Client: A phenylalanine sits midway along a helix of my target, a bacterial TFIIB-type zinc ribbon-containing protein, and my 93-residue minibinder is modelled around its ring.

The target sequence is: MDSMEPPEKKCVFCGAALDGVAADESGEHRCRRCGTTGRFEGENLVAMFIPRYAARLMELEALEREISGEIDLEGMKGQYRDMGFIRKKHLERQRVLSEYAFLSHFRPFTEKW

The starting binder is: SPPDEEIISIMNQIIKQFQKLRRLLIKRKKAKGDKEKSEKYLRKIIKVIRKLRKLLRELKEALEENPEIFNAEGGSSMADLAEEILDAIVARL

How do they meet?

Consultant: Every structure and outcome here is a computed prediction, with nothing measured experimentally. That ring is target F102, surrounded by binder M11, I14 and I15 in helix 1, L59 in helix 2, and M78 and A82 in helix 3. Target F106, F109 and W113 extend the nonpolar surface. Binder D4 and E84 form salt bridges with target R95 and R52, respectively.

Client: Would swapping the starting binder for the S1→D, L59→K variant improve our hit?

Consultant: No, a large predicted setback. Binder S1 has no steady target contact, while L59 rests against target F102. The variant cannot be placed reliably, so its contacts are unknown. Burying lysine's charge beside the ring is a plausible cause, though the mutations are not separated.

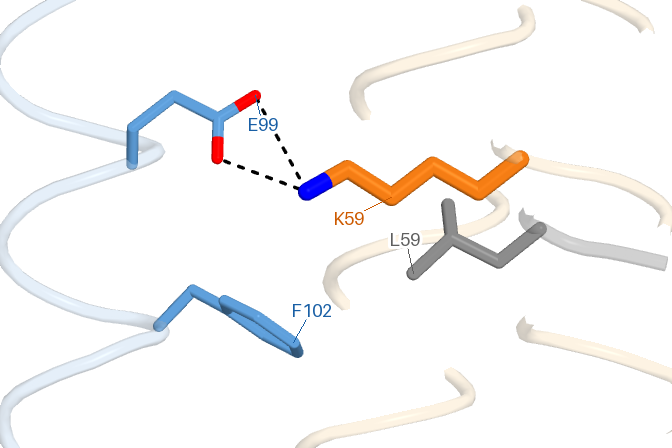
L59→K near target E99 and F102, with the old side chain gray, the new one orange and target residues blue. Only one of the repeated predictions is pictured each time, with dashes for its possible hydrogen bonds; the text follows the consensus of the predictions, so the two can differ.

Client: True or false: M11→Q with I89→V would boost affinity.

Consultant: True, predicted affinity goes up, and both mutations enter the running best. Glutamine keeps methionine's contact with target F102 but not its packing against S98. In helix 3, the smaller valine keeps target F109 and releases W113, while binder L21 gains F109. These contacts don't clearly explain the gain or assign it to either mutation.

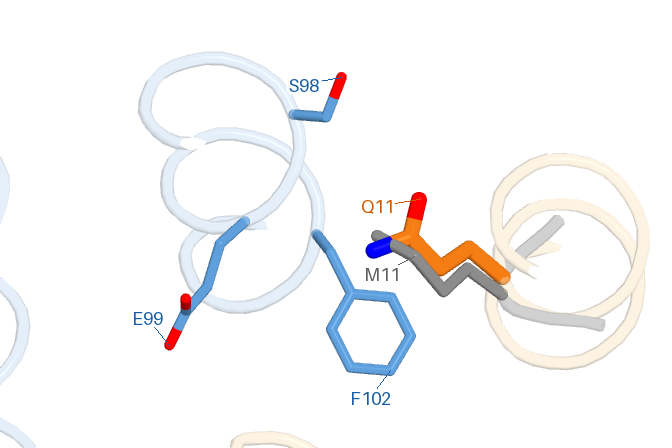
M11→Q beside target S98, E99 and F102.

Client: Is the L59→V variant predicted to be the better binder?

Consultant: No, predicted worse. Leucine reaches target F102 from helix 2, whereas valine makes no steady contact. Binder D4, I69 and F70 also lose target R95. Since valine is nonpolar too, but shorter, reach seems to matter here.

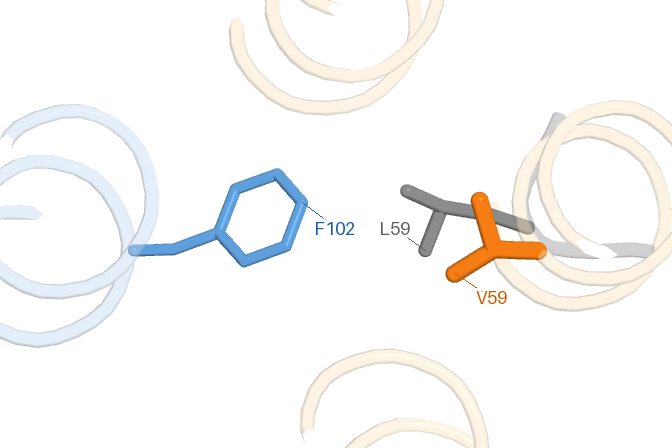
L59→V with target F102.

Client: Would swapping the running best for D4→N with F18→H be an improvement?

Consultant: No, a predicted setback. Neutral asparagine gives up the salt bridge to target R95. Histidine keeps phenylalanine's contacts with target F106 and F109 and hydrogen-bonds to the H105 backbone, while binder Q11 bonds to target S98. The new bonds may not repay the lost charge pair or the cost of a more polar ring among phenylalanines.

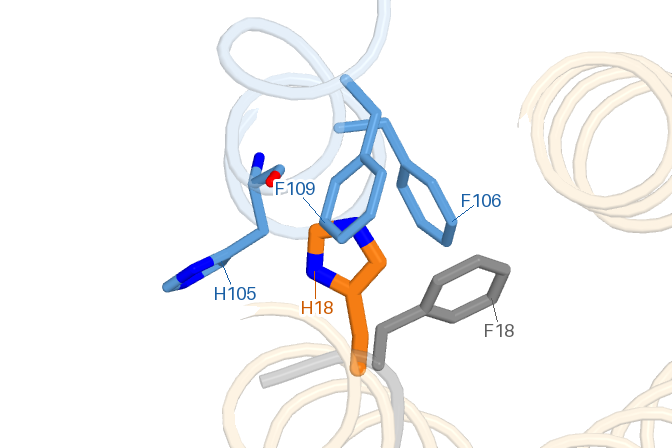
F18→H beside target H105, F106 and F109.

Client: True or false: Q11→V with L81→D would raise affinity.

Consultant: False; predicted affinity falls sharply, and no reliable binding arrangement emerges. In the running best, Q11 touches target F102, and L81 in helix 3 lies against target R52, R56 and L103. Aspartate might seem suited to arginines, but their hydrocarbon stems and L103 may prefer a nonpolar partner. The valine could also contribute.

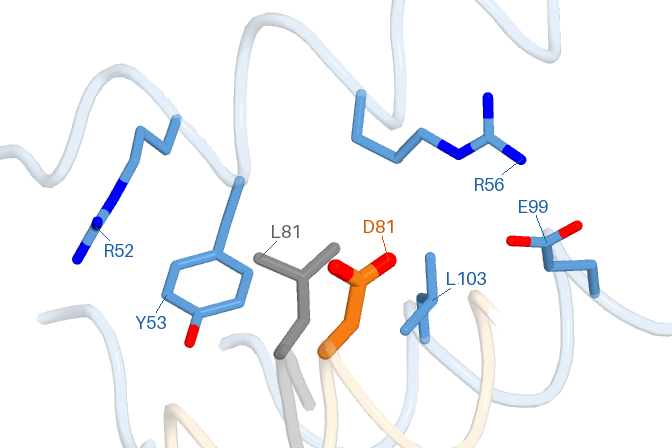
L81→D among target R52, Y53, R56 and L103.

Client: Is I15→Y with S76→D predicted to bind better?

Consultant: No, predicted worse. Binder I15 touches both target F102 and H105, while tyrosine keeps only H105. In the binder's loop, aspartate turns serine's faint contact with target R52 into a salt bridge. Losing F102 may outweigh that, since exposed charge pairs often add little in water.

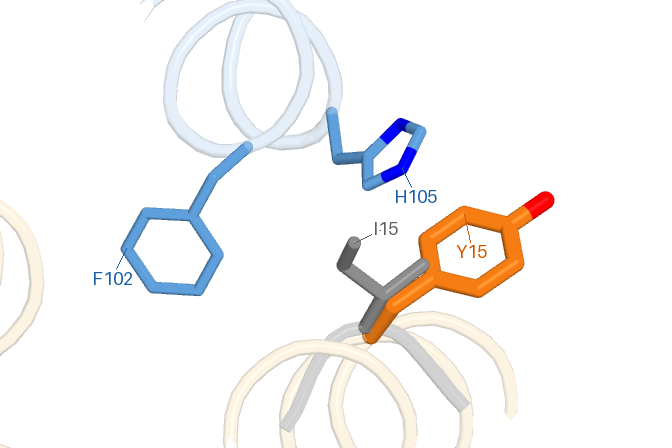
I15→Y beside target F102 and H105.

Client: Would moving to Q11→S with L59→P improve our hit?

Consultant: No, a large predicted setback. Both original residues lean on target F102; serine only grazes it, and proline has no steady contact. Binder D4, I69 and F70 lose target R95 too. Proline lacks a backbone hydrogen-bond donor and may disturb helix 2, though serine's share is unknown.

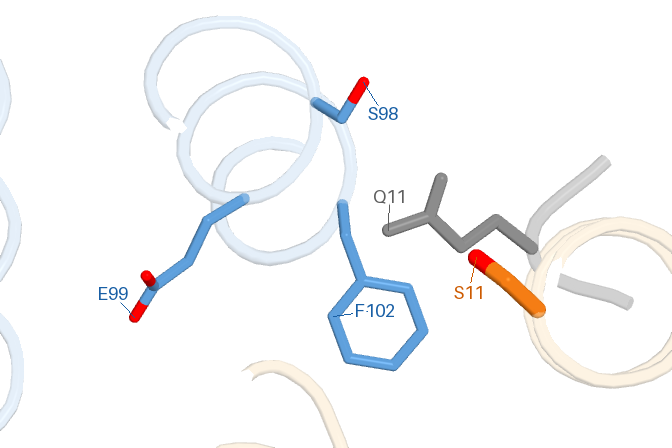
Q11→S near target S98, E99 and F102.

Client: True or false: K29→M with A82→S would strengthen binding.

Consultant: False; computed affinity drops steeply. Methionine removes a positive charge near target K112 but finds no steady contact. Binder A82 nestles against target F102 and F106, and serine keeps only F106, although binder A88 gains target M48. A hydroxyl may be unwelcome between those rings, but neither mutation appears alone.

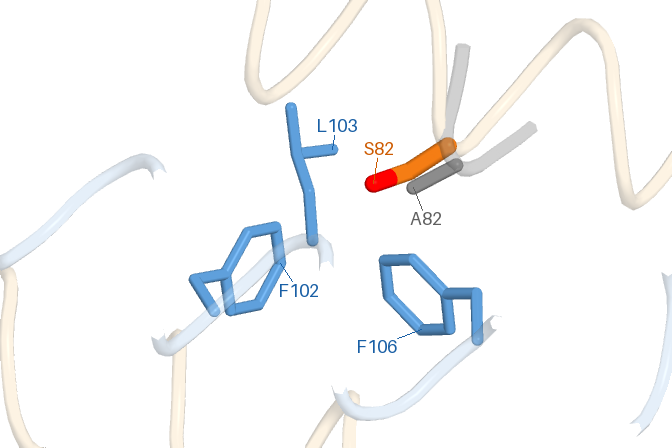
A82→S beside target F102, L103 and F106.

Client: Is the Q19→D, L81→V variant predicted to be the better binder?

Consultant: No, predicted comparable, so the running best stays. Binder position 19 loses only a glancing contact with target H105. Valine keeps target R56 and L103 and trades R52 for Y53, while binder E84 adds packing against R52 and Q11 bonds to target S98. A smaller nonpolar residue seems tolerable at 81.

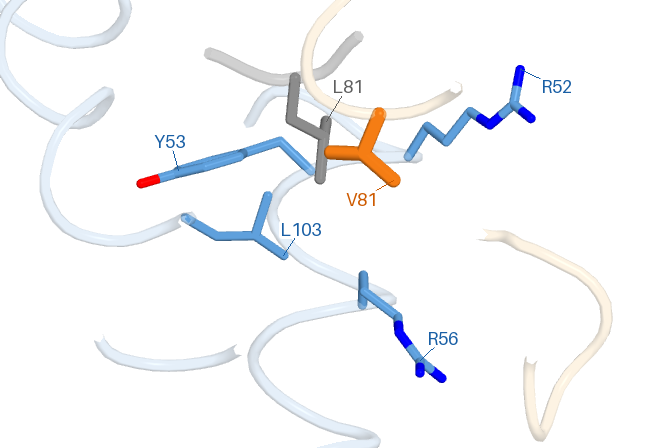
L81→V among target R52, Y53, R56 and L103.

Client: Would adopting Q19→N with I85→M improve our hit?

Consultant: No, it's a lateral change in the predictions, and is not kept. The light touch on target H105 disappears again. In helix 3, methionine retains target F109 but exchanges Y53 and F106 for F13 and T110. Binder L21 and R22 lose target F109 and P108, respectively. The new packing may roughly offset the losses.

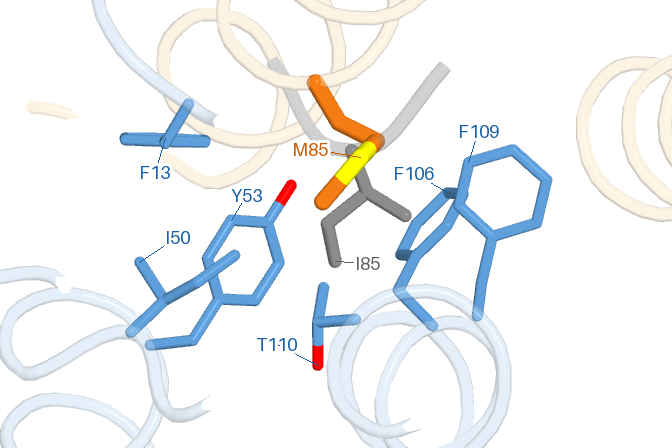
I85→M among target F13, Y53, F106, F109 and T110.

Client: True or false: E84→G would boost affinity.

Consultant: True, predicted affinity rises, and this becomes the running best. Glutamate in helix 3 lies against target F13 and pairs with R52; glycine merely brushes V12 and F13. Meanwhile, binder I85 gains target T110, and binder A91 gains target V12. Removing the side chain may let the helix settle better, more than repaying the salt bridge.

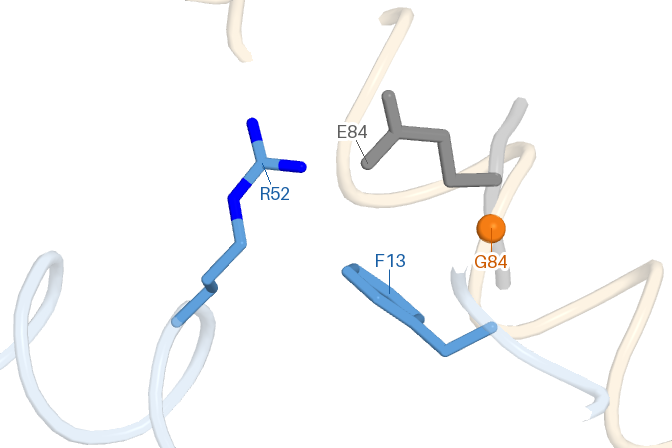
E84→G beside target F13 and R52.

Client: Is R92→W predicted to bind better?

Consultant: No, predicted worse. At the end of helix 3, arginine lies against target V46 and W113 and hydrogen-bonds to the F109 backbone. Tryptophan touches only target L45. Despite some gains elsewhere, binder A88 and A91 lose target V12, and I85 loses target T110. A flexible chain with a hydrogen-bonding tip apparently fits better than a rigid ring.

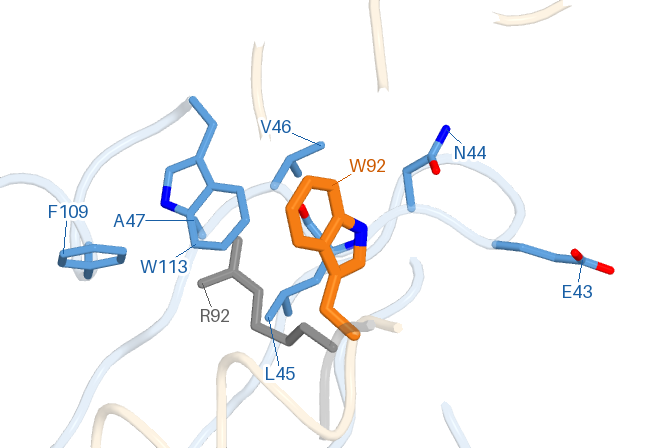
R92→W near target L45, V46, F109 and W113.

Client: Would swapping the running best for I14→Q with L25→I help?

Consultant: No, a predicted setback. Binder I14 contacts target F102 and F106, while glutamine keeps only F102. Isoleucine at 25 retains target W113 and adds F109, and other contacts rearrange. Weaker nonpolar cover at 14 is a reasonable suspect, without being isolated.

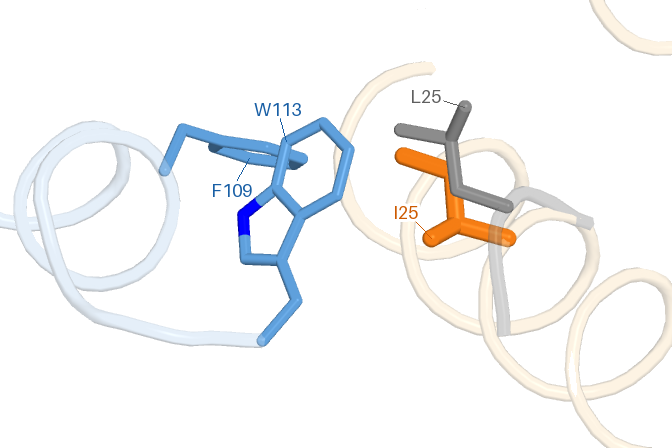
L25→I beside target F109 and W113.

Client: True or false: Q11→I would increase affinity.

Consultant: False; modelled affinity goes down. In the running best, glutamine touches target F102 and hydrogen-bonds to S98. Isoleucine keeps only the ring contact. Among other shifts, binder L59 loses target F102 and D4 loses its salt bridge. Branching near the backbone may unsettle the neighboring contacts, so extra hydrophobicity is no guarantee.

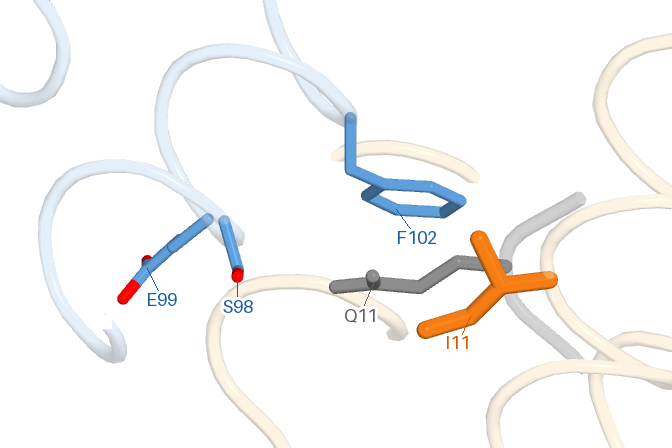
Q11→I near target S98, E99 and F102.

Client: Is the I8→Y, I85→N variant predicted to be the better binder?

Consultant: No, predicted worse. In helix 1, I8 hardly reaches target S98, whereas tyrosine rests against Q94 and S98. Asparagine at 85 keeps target Y53 but loses F106 and T110. A polar amide in that largely nonpolar patch probably costs more than tyrosine offers.

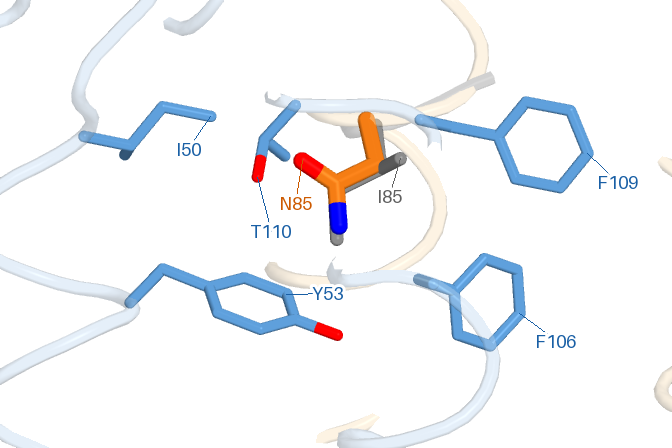
I85→N among target Y53, F106, F109 and T110.

Client: Would taking I69→D with A82→W improve our hit?

Consultant: No, a large predicted setback. The binder's loop residue 69 loses target R95, despite aspartate's opposite charge. Tryptophan keeps alanine's contact with target F102 but loses F106. The whole binder shifts, separating its Q11, I14 and I15 from target F102, F106 and H105, respectively. That suggests too little room at 82, though both mutations may matter.

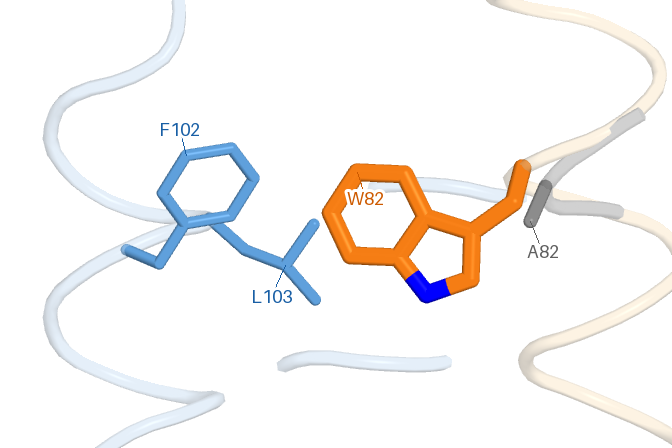
A82→W near target F102 and L103, with the old binder laid onto the new pose.

Client: True or false: I8→A with A91→G would boost affinity.

Consultant: False; predicted affinity stays about level, and neither is kept. Alanine loses a marginal contact with target S98, and glycine loosens the contact with target V12. Binder V89 gains target W113 as I85 loses target T110. The trimmed side chains seem to contribute little, or their effects cancel.

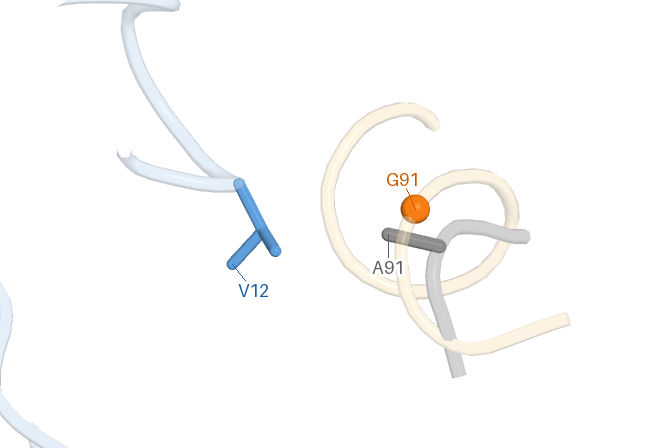
A91→G beside target V12.

Client: Is I8→Y with F18→L predicted to bind better?

Consultant: Yes, predicted better, and both are carried forward. Tyrosine again replaces a faint touch with packing against target Q94 and S98. Leucine keeps phenylalanine's partners, target F106 and F109, and adds H105. Binder K29, L81 and R92 gain target W113, F13 and the L45 backbone, respectively, while I85 loses target T110. Helix 1 may fit more snugly, but neither mutation can take sole credit.

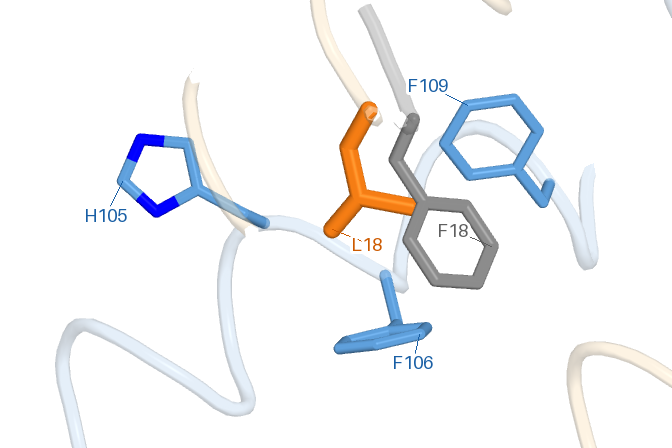
F18→L beside target H105, F106 and F109.

Client: Which design comes out best overall?

Consultant: The one carrying I8→Y, M11→Q, F18→L, E84→G and I89→V. It is predicted to bind far better than the start, with a confidently modelled interface.

Its sequence is: SPPDEEIYSIQNQIIKQLQKLRRLLIKRKKAKGDKEKSEKYLRKIIKVIRKLRKLLRELKEALEENPEIFNAEGGSSMADLAEGILDAVVARL

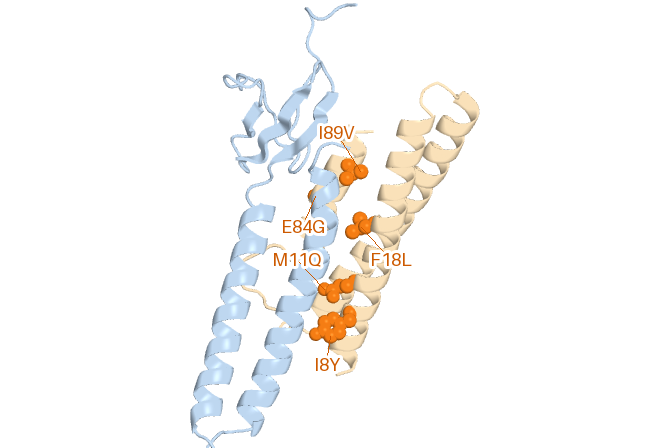
The final complex, with the target pale blue, the binder pale orange and side chains that differ from the start as orange spheres.

Client: What does this target want from a binder?

Consultant: The predictions favor nonpolar cover over target F102, F106 and F109. On the binder, that means I14, I15 and L18, leucine's reach at 59, a small alanine at 82, and hydrophobic side chains at 81, 85 and 89. Around that core, they favor glutamine over isoleucine at 11, glycine over glutamate at 84, and arginine at 92 for bonding to the target's backbone. The best design also places binder Y8 against target Q94 and S98, and keeps D4, I69 and F70 around target R95.

The predictions disfavor shortening binder L59 or putting tryptophan at 92. Less certainly, because these mutations come in pairs, they argue against charge at 59 or 81, proline at 59, polar residues at 14, 82 or 85, and bulk at 82. They also suggest that an added salt bridge is a poor trade for packing against the target's phenylalanines.